Minibinder substitutions against a DUF5615 protein

The target was a DUF5615 domain-containing protein from Bacteroidota.

Target sequence: MKFIVDTQLPPRLSKFLSGKGFDAIHTTRFPDGHLLDDEAIRRIAKAEDRIIVTKDSDFFDHYLVKGAPPCVLLFRMGNLSNKELLVQFEKHLPQVQQLFEDGAGLVEFYEGSLVRF

Starting binder sequence: GEEDEDEEIEKLIIEVIKEARKALKKEKAYKSNKAAKIRFRAFIIKLFLKKLKNFSDEQKERALKKLKKLLEEQ

All structures, and the binding effects judged from them, were computed rather than measured.

Round 1. A42Y+I45F was predicted to bind far worse than the starting design, which remained the incumbent. On binder helix 2, A42 had rested against target F117, and I45 against target L64 and F117. The variant could not be placed reliably on the target. Two new rings may have crowded this patch, but their effects were not separated.

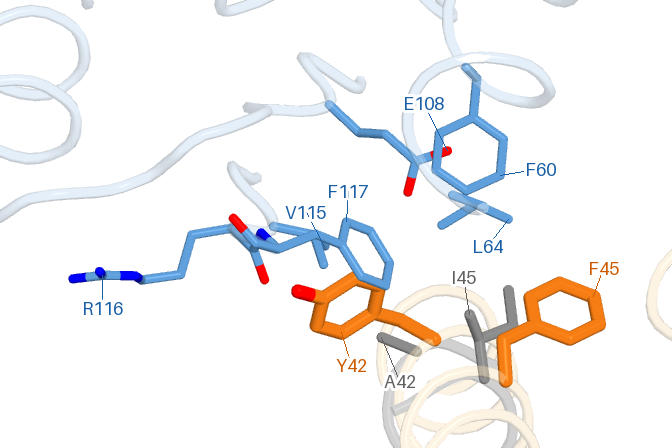
A42Y+I45F is laid onto the earlier design's pose, with old side chains gray, new ones orange and target residues, including F60, L64 and F117, blue. These views use one predicted model apiece and draw its polar contacts as dashes; the text follows the consensus of the predictions, so the two can differ.

Round 2. R41Q was predicted to weaken binding greatly and was dropped. Binder R41, on helix 2, had formed a salt bridge with target E108 and a hydrogen bond with target Y110, despite lying near the target's positive R76. Glutamine gave no dependable binding mode, perhaps because it could not replace those polar contacts.

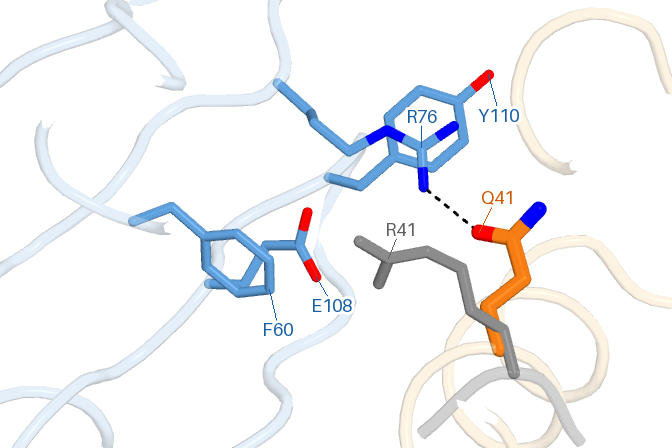
R41Q is shown with target F60, R76, E108 and Y110.

Round 3. F48Y was predicted to bind better and became the incumbent. On helix 2, phenylalanine had made no consistent target contact, whereas tyrosine lay against target L64. Binder L49 gained contact with target F117, and binder L64 with target D61, while binder K46 lost its hydrogen bond to the target R116 backbone. The added packing apparently outweighed that loss.

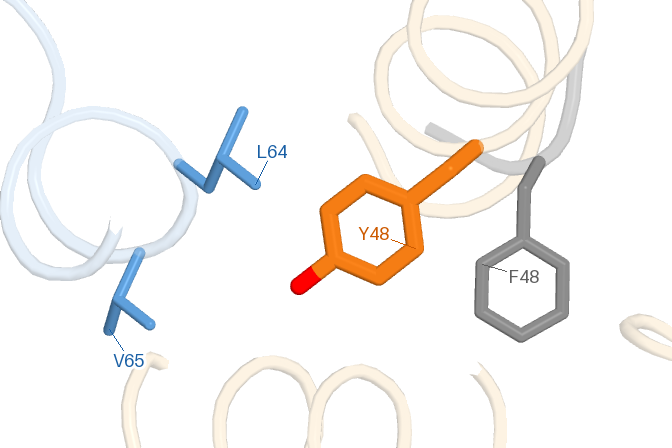
F48Y is shown beside target L64 and V65.

Round 4. The predicted effect of R41Y was strongly negative, so the incumbent stood. The arginine had touched target F60 as well as bonding to target E108 and Y110. With tyrosine, no reliable complex emerged; its large, rigid ring may have fitted this partly charged site poorly.

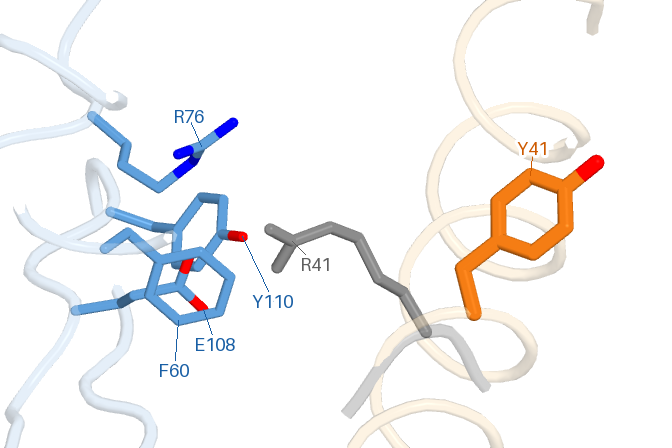
R41Y is laid onto the earlier design's pose among target F60, R76, E108 and Y110.

Round 5. R41E+E61I was expected to be a much weaker binder and was discarded. Its placement was uncertain. Glutamate at binder position 41 would have faced target E108 with a like charge, a plausible penalty. Binder E61, on helix 3, had touched target V65, and the effect of replacing it was not isolated.

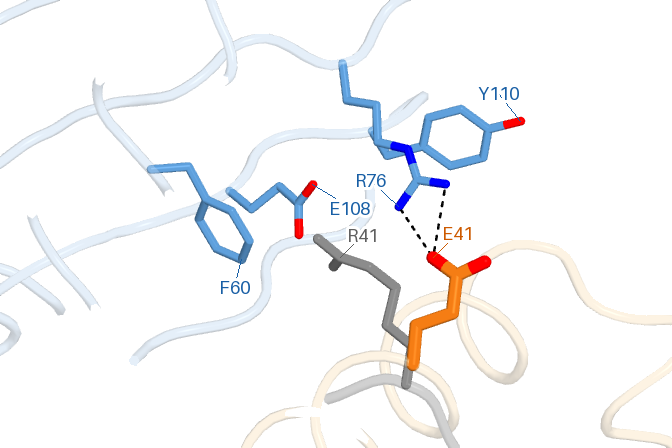
R41E is shown with target F60, R76, E108 and Y110.

Round 6. R41Y+I45T was predicted to bind far worse and was not kept. Binder I45 had contacted target F60, L64 and F117, a hydrophobic cluster that small, polar threonine might cover poorly. No trustworthy arrangement was found, but R41Y alone had done the same, so little could be learned about threonine.

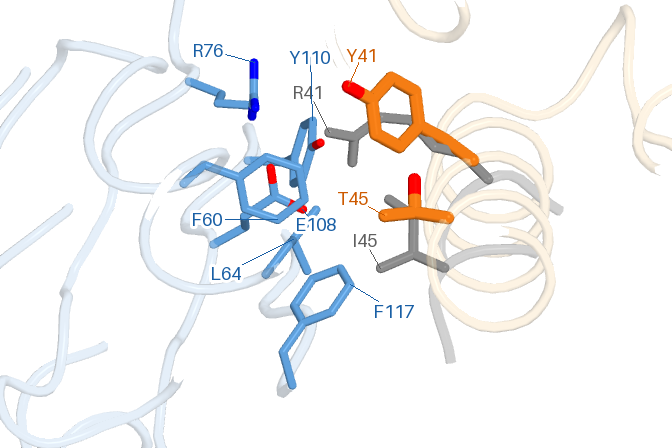
R41Y+I45T is shown with target F60, L64, R76, E108, Y110 and F117.

Round 7. K46D left predicted binding about unchanged, and the incumbent kept its lysine. That helix 2 residue had leaned on target F117, which the shorter aspartate only grazed. Neither this packing nor the positive charge seemed essential.

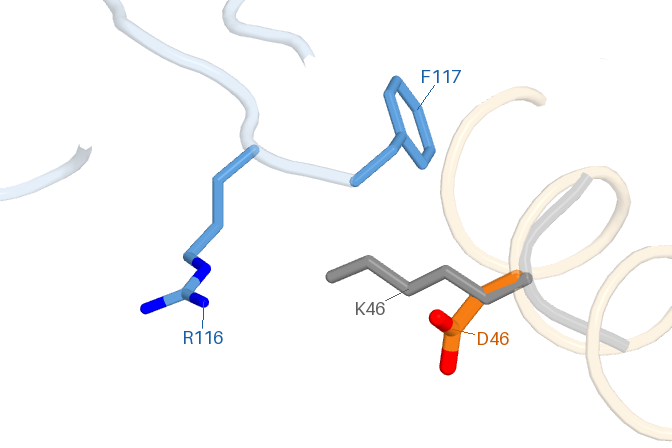
K46D is shown beside target R116 and F117.

Round 8. For D57E, the predicted effect was neutral, and the substitution was not adopted. Both acids, on binder helix 3, contacted target V65 and K66 and formed a salt bridge with the latter. The site apparently tolerated an extra methylene group.

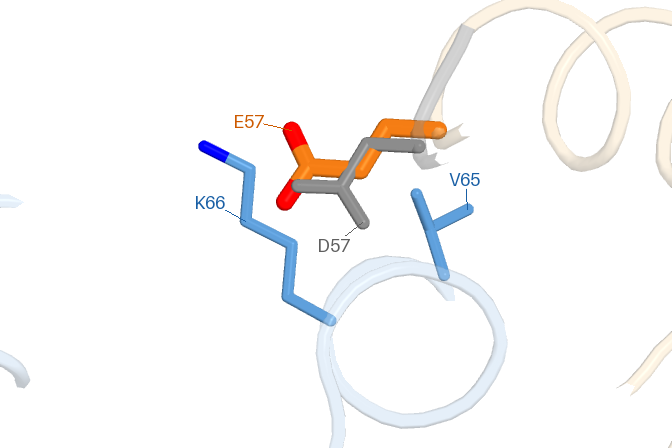
D57E is shown beside target V65 and K66.

Round 9. I45Y was predicted to strengthen binding and joined F48Y in the incumbent. Tyrosine met the same target residues as isoleucine: F60, L64 and F117. Its broader ring may have covered them more fully. Since an aromatic residue fitted here, A42Y became the likelier cause of the loss in round 1.

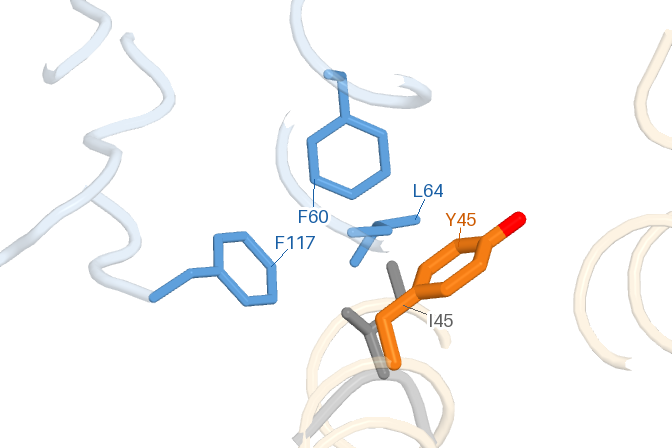
I45Y is shown with target F60, L64 and F117.

Round 10. E61H+L64Q was predicted to weaken binding sharply and was set aside. On helix 3, binder E61 had touched target V65, and binder L64 had sat against target D61 and L64. The variant had no well-defined bound position. Exchanging leucine for a polar amide may have removed hydrophobic support, although the histidine could also have contributed.

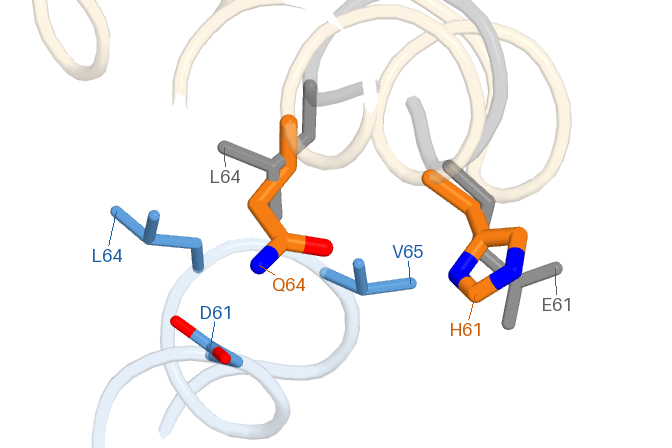
E61H+L64Q is shown with target D61, L64 and V65.

Round 11. R41Y, now in a binder carrying Y45, was again predicted to bind far worse and was dropped. Arginine's contacts with target F60, E108 and Y110 vanished, and tyrosine made no lasting ones. Binder E61 also lost contact with target V65, suggesting that the disturbance reached helix 3.

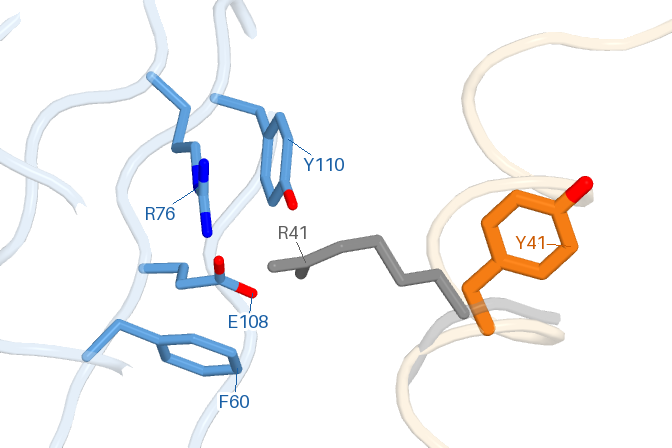
R41Y is shown with target F60, R76, E108 and Y110.

Round 12. The predicted effect of I38M+K46R was negative, leaving the incumbent in place. On helix 2, binder M38 lay against target Y110 as isoleucine had. Binder R46 kept the contact with target F117 and restored the hydrogen bond to the target R116 backbone. However, binder R41 lost its hydrogen bond to target Y110, a possible cost that could not be assigned to either substitution.

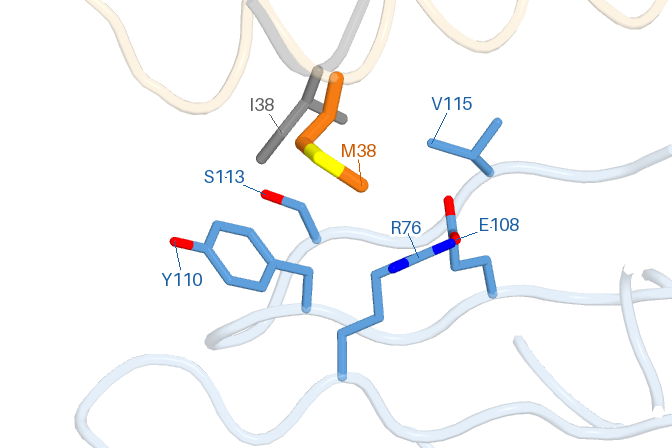
I38M is shown with target R76, E108, Y110, S113 and V115.

Round 13. A35E+K46H was expected to be a stronger binder, and both substitutions were carried forward. On helix 2, binder A35 had lacked a regular partner, whereas glutamate hydrogen-bonded to target S113. Binder H46 retained packing against target F117 and added a hydrogen bond to the target R116 backbone. Either new bond, or both, may have helped.

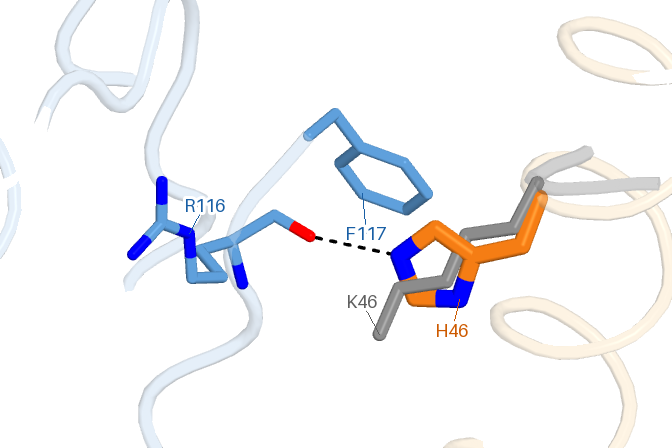
K46H is shown beside target R116 and F117.

Round 14. E35N+Y48V was predicted to bind worse and was not retained. Binder N35 preserved the hydrogen bond to target S113, but V48 no longer reliably reached target L64. Two other contacts gained in round 3 also disappeared: binder L49 with target F117, and binder L64 with target D61. This pointed to the loss of tyrosine, without proving it responsible.

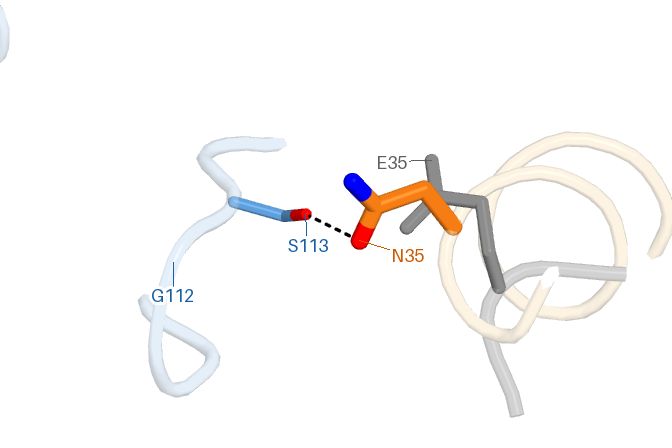
E35N is shown beside target G112 and S113.

Round 15. R41H+S56T had a positive predicted effect and became the incumbent. Binder H41 kept contact with target F60, and both touched and hydrogen-bonded to target E108. Arginine's salt bridge and its bond to target Y110 were gone, but so was the like-charge pairing with target R76. Compact and usually neutral, histidine may have relieved repulsion while still filling the site. Binder position 56, in a loop, made no consistent target contact before or after, though an indirect contribution remained possible.

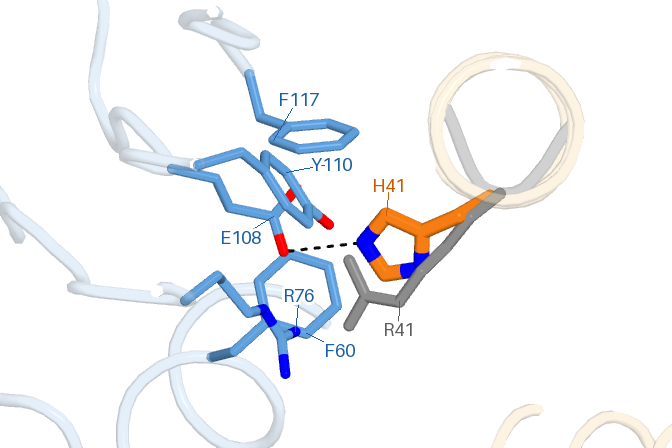
R41H is shown with target F60, R76, E108, Y110 and F117.

Round 16. K60S was predicted to bind much worse, so lysine stayed. Binder K60, on helix 3, had pressed against target V65, probably through its long hydrocarbon stem, which serine lacks. The variant could not be positioned with confidence, and that contact alone did not clearly explain so large an effect.

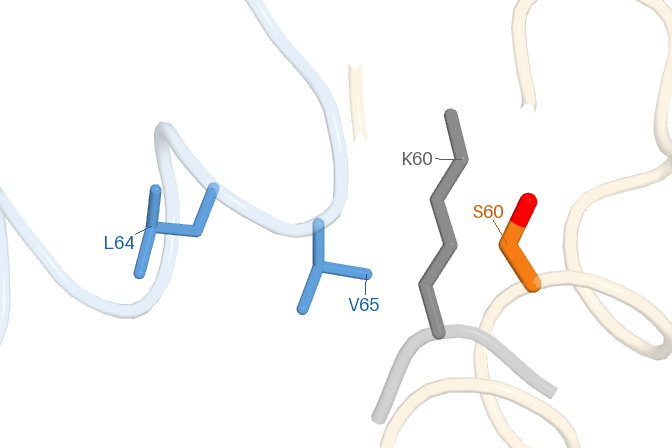
K60S is shown beside target L64 and V65.

The best design came from round 15 and carried A35E+R41H+I45Y+K46H+F48Y+S56T. It was predicted to bind far better than the starting design, with a confidently modelled interface.

Final binder sequence: GEEDEDEEIEKLIIEVIKEARKALKKEKAYKSNKEAKIRFHAFIYHLYLKKLKNFTDEQKERALKKLKKLLEEQ

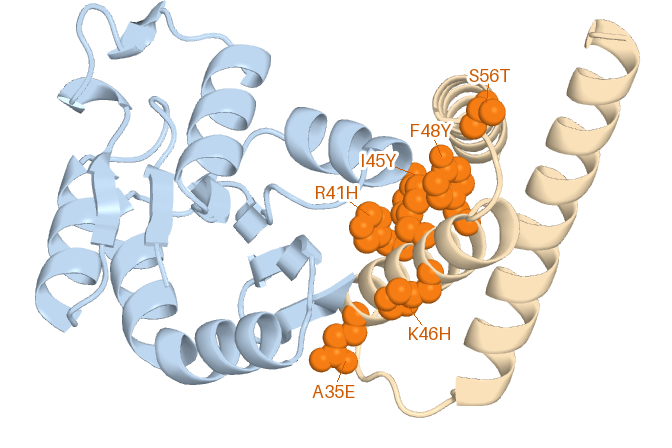
The whole final complex is shown with the target pale blue, the binder pale orange and the side chains that differ from the start as orange spheres.

Overall, the predictions favored broad packing by binder helix 2 over target F60, L64 and F117. Tyrosines at binder positions 45 and 48 each helped as single substitutions, with binder L49 packing alongside and I38 covering target Y110. Binder position 41 favored a side chain able to touch target F60 and bond to target E108: arginine served, and histidine, tested only with S56T, did better. Binder E35 and H46 were favored as a pair, although the bond from E35 to target S113 was not among the final contacts.

On binder helix 3, the favored designs kept an acid at position 57 facing target K66, the long side chains K60 and E61 against target V65, leucine at 64 against target D61 and L64, and K68 paired with target D61.

The predictions disfavored glutamine or tyrosine at binder position 41 and serine at 60. They also disfavored A42Y+I45F, R41E+E61I, E61H+L64Q, I38M+K46R and E35N+Y48V. Those pairs suggested, less firmly, avoiding an acid at 41, bulk at 42, a small side chain at 48 and a polar one at 64.